# Mutating a minibinder against a SnoaL-like protein

The target is a SnoaL-like domain-containing protein from Actinomycetes, and the sequence used may be just one domain of it.

Target sequence: MTIKQLTLHAFQEFANGNLEPLRPLLHENFVEHNPNNPSGRDAFIESIAQAPVAAAELTLHRVIADDTHVVVHYLMTTPGTTQSVVDIWRFENHQIVEHWDVVQQL

Starting minibinder, 65 residues: MSAEFEAIRARLLSIRERTEPGDIVIVRFTSDSGKRTPAYQLEIAEMTDEEIEAQAEEVYRALYQ

The predicted pose of the binder on its target:
Amino acid sequence: MTIKQLTLHAFQEFANGNLEPLRPLLHENFVEHNPNNPSGRDAFIESIAQAPVAAAELTLHRVIADDTHVVVHYLMTTPGTTQSVVDIWRFENHQIVEHWDVVQQL
Amino acid sequence: MSAEFEAIRARLLSIRERTEPGDIVIVRFTSDSGKRTPAYQLEIAEMTDEEIEAQAEEVYRALYQ
Repeated sequence: MTIKQLTLHAFQEFANGNLEPLRPLLHENFVEHNPNNPSGRDAFIESIAQAPVAAAELTLHRVIADDTHVVVHYLMTTPGTTQSVVDIWRFENHQIVEHWDVVQQL
Repeated sequence: MSAEFEAIRARLLSIRERTEPGDIVIVRFTSDSGKRTPAYQLEIAEMTDEEIEAQAEEVYRALYQ
């Protein structure tokens, strides 16, 4: 599977409430650049399990990838709130090693 | 049609209204009793009214049958 396909599969499994496919996809020393999320594979998974994105309706506008990065531009909709999000995932050897995001409140 | 079915259809129509061609929507539905569907992955901007109806029937079946 390409890194683009891996990322899309993870979004789909996450939406079903299944976080276990993310565990092998994340490098154990995964680095998070958003100060509201922890670095480290297991800490990151625990954090997003409790985050609004876990219960949100997701509208994926575009997924853009090169050999090392996947960018997902999507809407995250919860009651009364819609955010436009850009996630940037960097891969090495088919594992996610870094993440950034940009969030616009709509 | 039931009130529950109409609510499902209305939500799907609302989602279609605010999506663009090529968008992929990932969404779960929840019944009044708290039963939830699996997540559906939908290219809903391009769905016809007939396809919306069929999707609403599937969701209704998943929640109430």

The target's site combines a helical face (Leu8, Phe11, Gln12, Ala15, Asn16), the loop residue Ala56 and a strand running from Glu57 to His61. The binder lays its first strand alongside, with backbone hydrogen bonds from Ile24 and Ile26 to target Leu60 and Leu58. Arg11, Ile15 and Arg18 of its first helix meet target Glu57.

All structures and binding changes here are computational predictions, unconfirmed by measurement. Each variant is built on the current lead, the best design so far, and compared with it.

## R11Q + A39P

This variant is predicted to destabilize the complex severely, and yields no reliable pose. In the lead, binder Arg11 forms a salt bridge with target Glu57, while the backbone of loop residue Ala39 hydrogen-bonds to target Asn16. Glutamine lacks the charge and proline constrains the backbone, so either could be responsible.

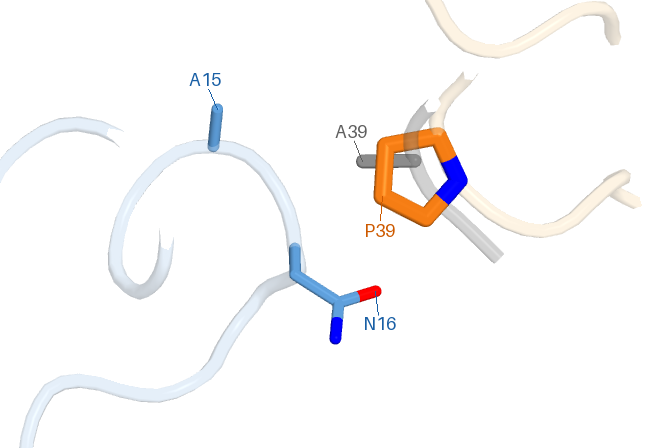
A39P beside target Ala15 and Asn16, with the old side chain in gray, the new one in orange and target residues in blue. Here and below, any dashes link polar atoms that lie close in one sampled model; the description keeps to bonds found in a majority of the models.

## V25L + Q41M

Computed binding goes up sharply. On the binder's first strand, Leu25 rests against target Glu57, whereas valine touched Thr59. On the second strand, Met41 packs against target Gln12, which glutamine only grazed. Both nonpolar side chains plausibly cover the carbon stems of these polar residues, though their contributions cannot be separated. This variant becomes the current lead.

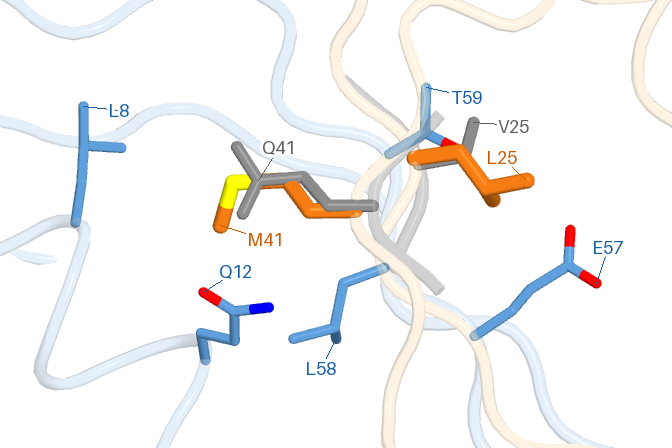
V25L + Q41M among target Leu8, Gln12, Glu57, Leu58 and Thr59.

## I26L + R36K

The modelled interaction gets weaker. Binder Leu26 keeps isoleucine's contacts with target Phe11, Leu58 and Leu60 and adds Ala15. However, loop residue Lys36 loses arginine's faint touch on target Ala54, and binder Arg28 loses its hydrogen bond to the Ala15 backbone. Leucine's lower preference for strands may also count.

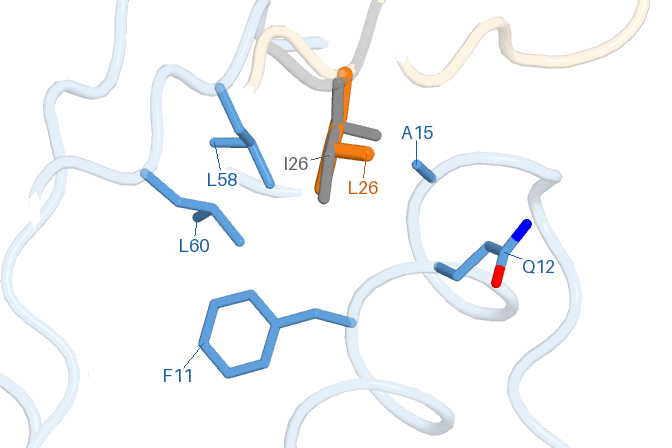
I26L with target Phe11, Gln12, Ala15, Leu58 and Leu60.

## G22L + D23Y

This pair scores far below the current lead, and the binder cannot be placed with confidence. Both mutations fall in the loop before its first strand, where Asp23 lay against target Thr59 and hydrogen-bonded to His61. Two bulky residues may disrupt a turn suited to flexible glycine and a short polar neighbor.

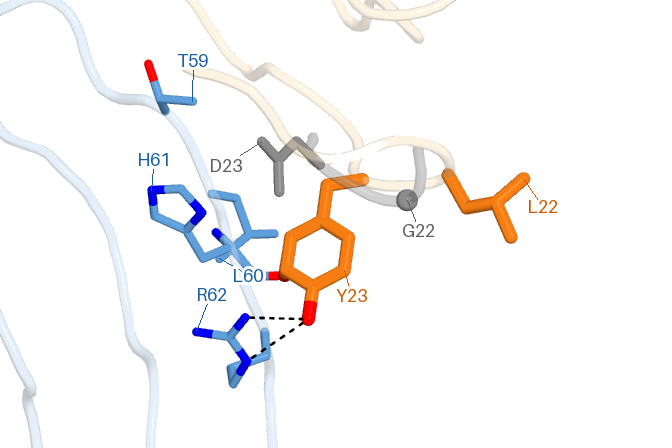
G22L + D23Y near target Thr59, Leu60, His61 and Arg62.

## I24V + M41A

Computed binding goes down steeply, leaving no dependable pose. Both binder side chains shrink. Alanine probably cannot reach target Gln12 as Met41 did, while valine trims a strand residue that pairs with target Leu60.

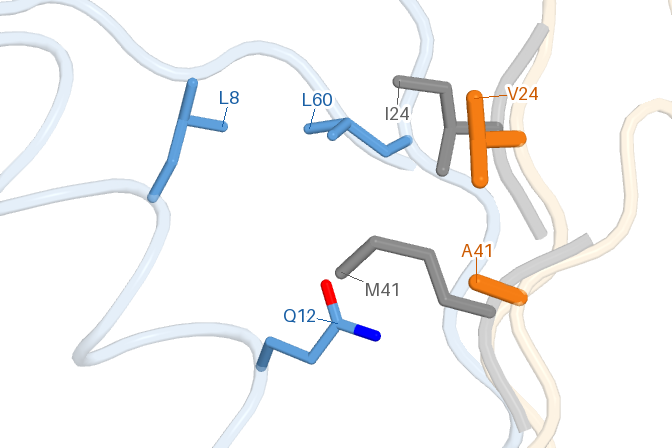
I24V + M41A with target Leu8, Gln12 and Leu60.

## R28V + D32P

These mutations are predicted to stabilize the complex. Binder Arg28 hydrogen-bonded to the backbone of target Ala15 and Asn16; the compact, strand-favoring Val28 packs against Ala15 instead. Binder Arg36 now bonds to the Ala15 backbone, and Ile26 gains contact with target Gln12. Position 32 stays clear of the target, although proline may stiffen its loop. Both mutations carry forward into the new lead.

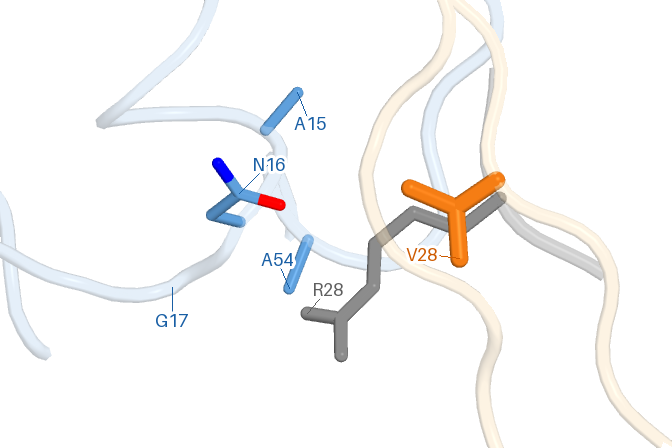
R28V near target Ala15, Asn16, Gly17 and Ala54.

## R11H + L25E

The modelled interaction gets much weaker. Binder His11 scarcely reaches target Glu57, so that salt bridge disappears. Glu25 hydrogen-bonds to target Thr59 but places a negative charge beside Glu57, probably repelling it. Binder Ile15 and Ile26 also lose their packing against Glu57 and Gln12, respectively.

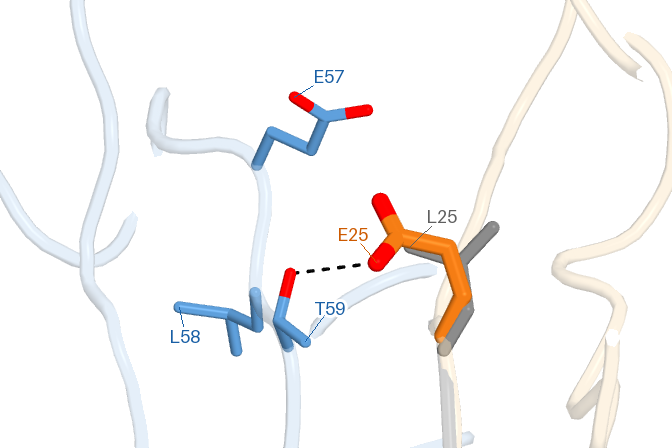
L25E facing target Glu57, Leu58 and Thr59.

## L25I + R36N

The variant scores well below the current lead. Binder Ile25 still touches target Glu57 and adds Thr59, but Asp23 no longer packs against target His61. In the loop, Asn36 loses arginine's hydrogen bonds to the backbone of target Ala15 and Ala54, presumably because it is too short.

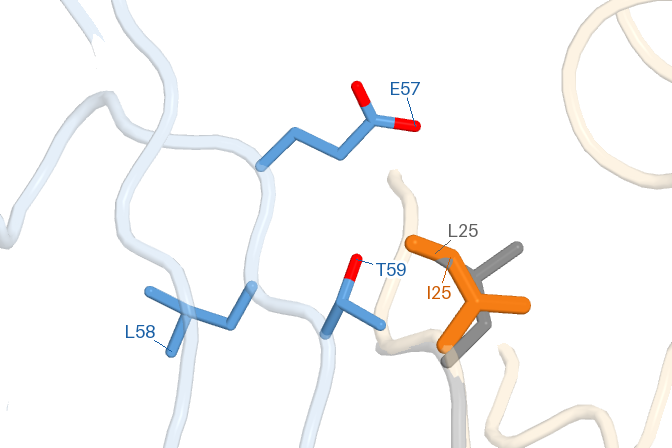
L25I alongside target Glu57, Leu58 and Thr59.

## R11K + L25D

A large drop in computed binding follows. Binder Lys11 preserves the salt bridge to target Glu57, which casts suspicion on Asp25. Like glutamate, it trades nonpolar packing for a hydrogen bond to target Thr59. Binder Ile15 slips off Glu57, and Ile26 off target Gln12 and Leu58.

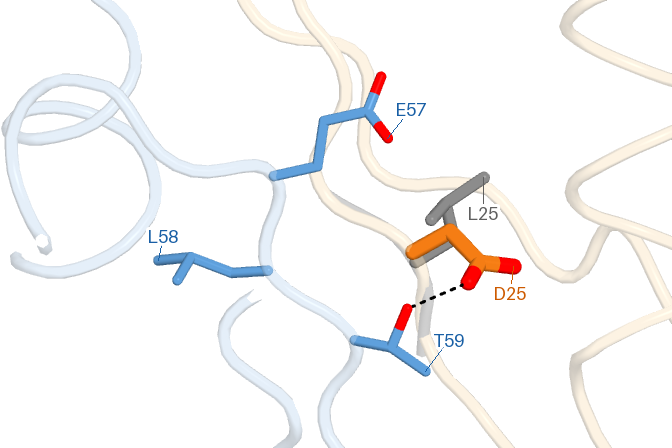
L25D next to target Glu57, Leu58 and Thr59.

## R11Y + G22K

The pair is predicted to destabilize the complex greatly. Binder Tyr11 offers target Glu57 a neutral hydrogen bond in place of a salt bridge, and Ile26 loses target Gln12. Lys22 only brushes target Leu60, so it may sacrifice glycine's flexibility for little return.

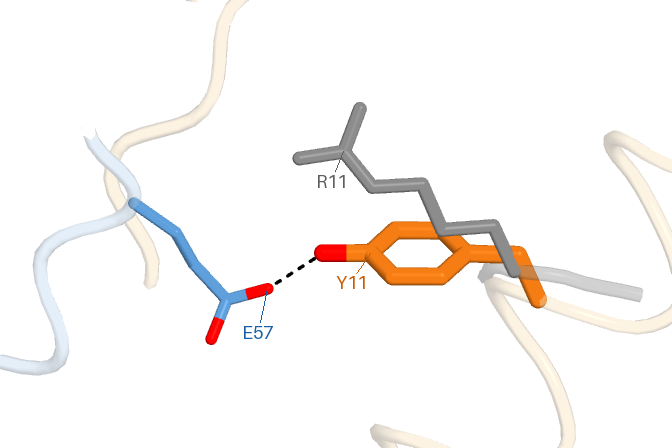
R11Y opposite target Glu57.

## R11K + I24L

Computed binding is essentially unchanged. This time binder Lys11 hardly contacts target Glu57, while Leu24 adds packing to its backbone bond with target Leu60. Binder Val28 gains a backbone bond to target Ala56, but Leu25, Ile26 and Ala39 each shed a contact. Gains and losses may cancel, suggesting that this salt bridge is not indispensable. The current lead stays.

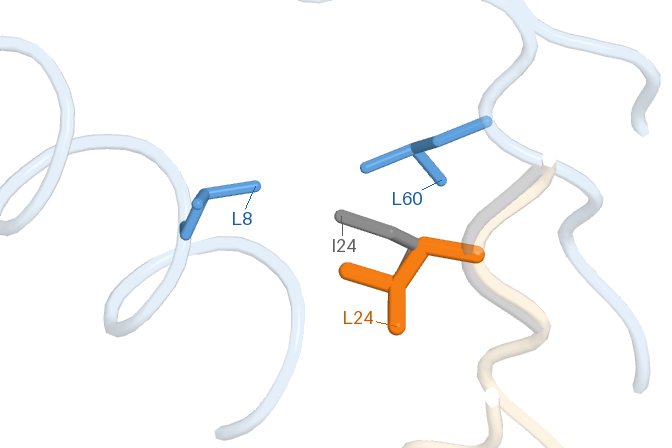
I24L beside target Leu8 and Leu60.

## D23V + I26V

This combination scores far below the lead and gives no trustworthy pose. Valine at binder position 23 cannot reproduce aspartate's side-chain hydrogen bond to target His61. At position 26, it may underfill the space among target Phe11, Gln12, Leu58 and Leu60.

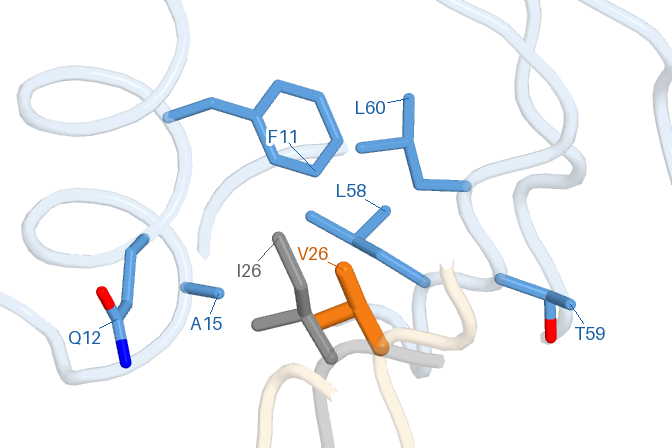
I26V amid target Phe11, Gln12, Ala15, Leu58 and Leu60.

## D23W + V27H

The modelled interaction becomes far weaker, with the binder's placement uncertain. Tryptophan puts a large ring where binder Asp23 met target Thr59 and His61. Histidine replaces a strand valine that had little contact with target Glu57 but may support the binder's own fold.

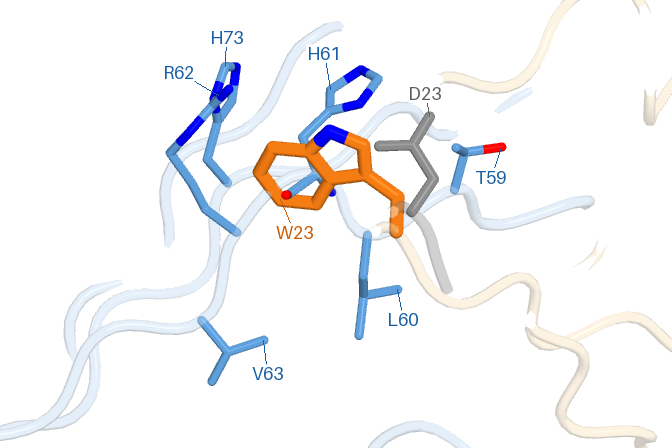
D23W, laid onto the earlier design's pose, near target Thr59, Leu60, His61 and Arg62.

## I24V + R36N

Computed binding goes down. Binder Val24 retains the backbone bond to target Leu60, while Asn36 again loses arginine's links to target Ala15 and Ala54. The drop is smaller than with L25I + R36N, hinting that Ile25 carried a cost of its own.

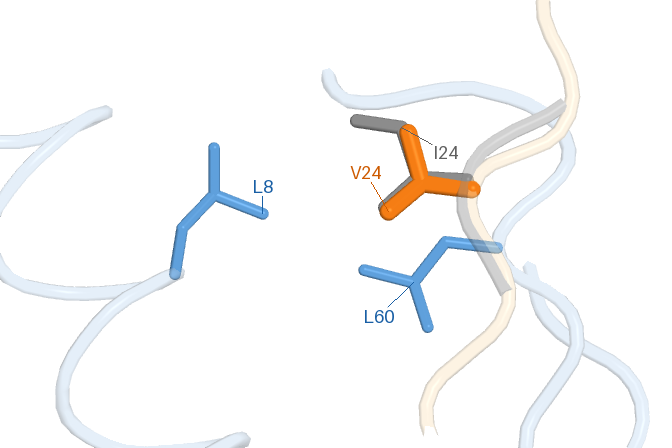
I24V with target Leu8 and Leu60.

## R11P + L25F

Here the complex is predicted to be strongly destabilized. Binder Pro11 loses target Glu57 and probably distorts the first helix. Phe25 still packs against Glu57 and Ile24 gains packing with target Leu60, but Ile15 loses Glu57 and Ile26 loses target Phe11 and Gln12. With proline present, phenylalanine is hard to judge.

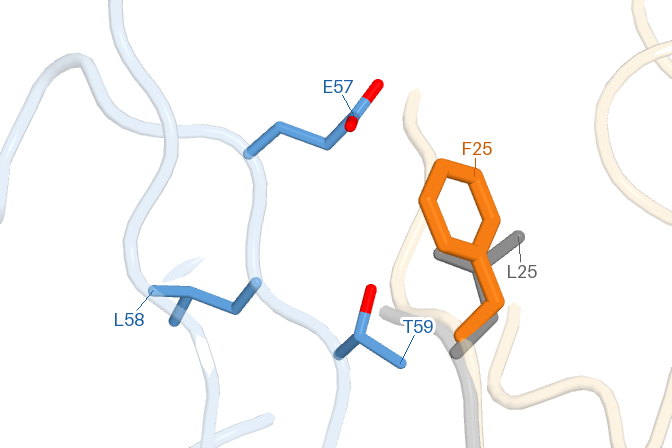
L25F against target Glu57, Leu58 and Thr59.

## I15K + L25N

The variant scores far below the current lead. Binder Lys15 forms a salt bridge with target Glu57, but Arg18 loses its own, so one simply replaces another. Asn25 turns to target Thr59, and Ile26 loses target Gln12. Removing both nonpolar neighbors of Glu57 probably contributes to the loss.

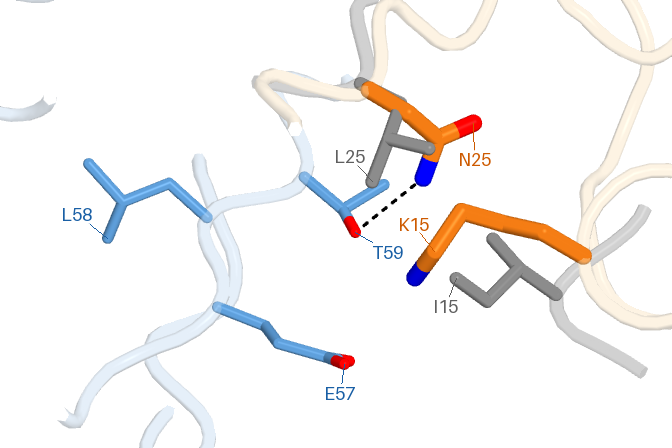
I15K + L25N around target Glu57, Leu58 and Thr59.

## I24K + P32A

The modelled interaction gets weaker. Binder Lys24 keeps the backbone bond to target Leu60, but neighboring Asp23 stops packing against target His61. Ala32, like proline, makes no lasting target contact. A charge on the pairing strand or a looser loop could be the cause.

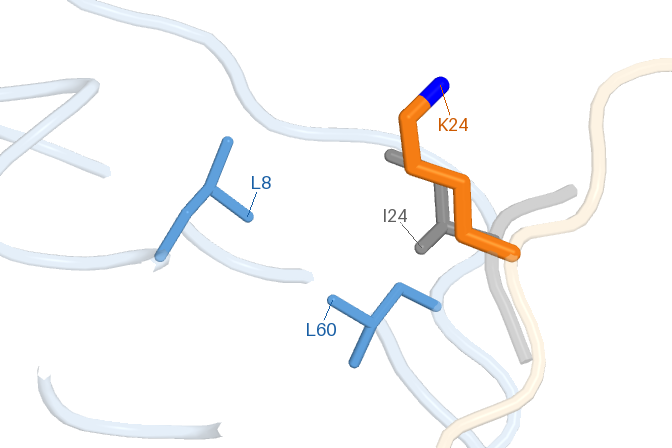
I24K near target Leu8 and Leu60.

## A7E + E58R

Computed binding goes up. Neither position, in the binder's first and second helices respectively, holds a contact with the target before or after. Binder Val28 gains a backbone bond to target Ala56, while Leu25 and Ile26 lose packing with target Glu57 and Leu58. Similar shifts accompanied R11K + I24L without benefit, so the contacts do not explain the gain. This variant becomes the current lead.

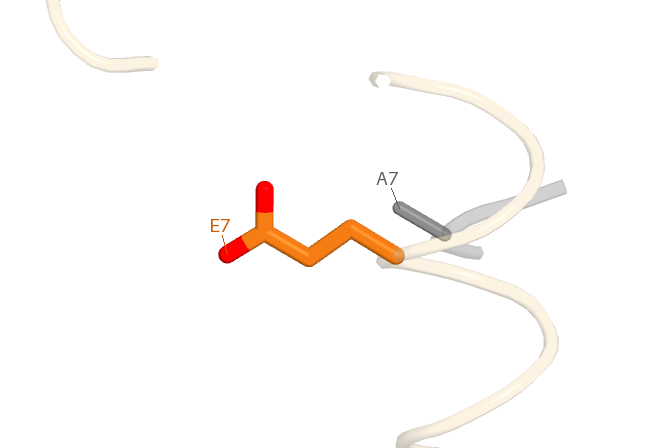
A7E, with no target residue close enough to be drawn.

## I15M + I24V

These mutations are predicted to destabilize the complex substantially. Binder Met15 only skims target Glu57, and Arg11 loses its salt bridge, suggesting that isoleucine helps organize this cluster. Val24 keeps its backbone bond and Leu25 regains Glu57, but Asp23 and Ile26 lose packing with target His61 and Gln12.

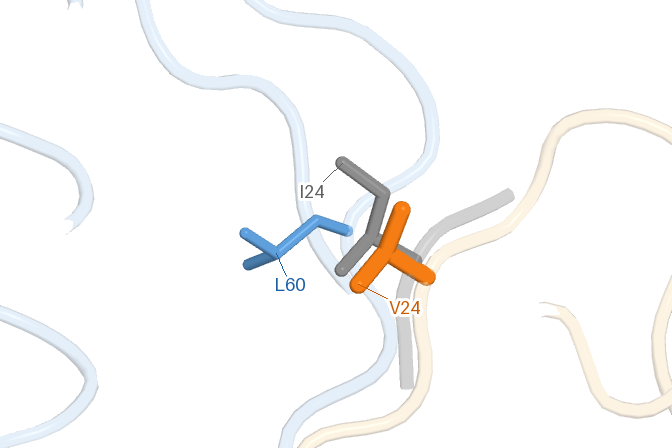
I24V next to target Leu60.

## The final design

The best design carries A7E + V25L + R28V + D32P + Q41M + E58R. It scores far above the starting minibinder, with a confidently predicted interface.

Final sequence: MSAEFEEIRARLLSIRERTEPGDILIVVFTSPSGKRTPAYMLEIAEMTDEEIEAQAERVYRALYQ

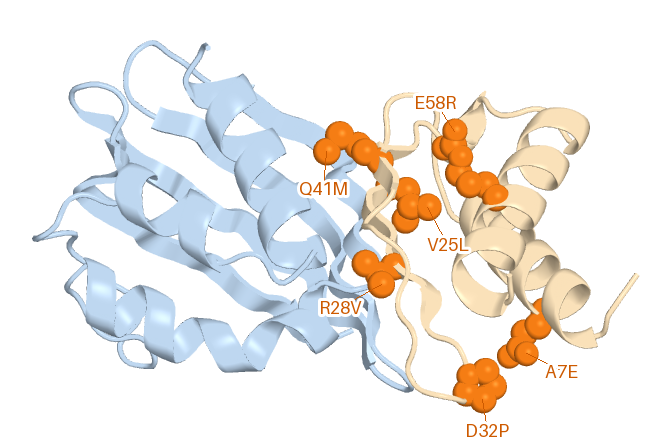
The final complex, with the target in pale blue, the binder in pale orange and side chains that differ from the start as orange spheres.

## What this target wants from a binder

The predictions favor a binder strand paired with the target's own, with positions 24, 26 and 28 bonded through their backbones to target Leu60, Leu58 and Ala56. Nonpolar side chains suit this strand: isoleucine or perhaps leucine at 24, leucine at 25, isoleucine at 26 against target Phe11, and valine at 28 against Ala15.

Around target Glu57, they favor binder Arg11 and Arg18 for charge, with Ile15 for packing. Binder Asp23 supplies a short polar partner for target His61. On the target's helix, Met41 covers Gln12, Ala39 meets Asn16, and the long Arg36 reaches the Ala15 backbone.

The models discourage acidic or polar residues at binder position 25, replacing Gly22 or Asp23, shortening residues 24, 26, 36 or 41, and proline in the first helix. Because every mutation came with a partner, these single-position preferences remain inferences.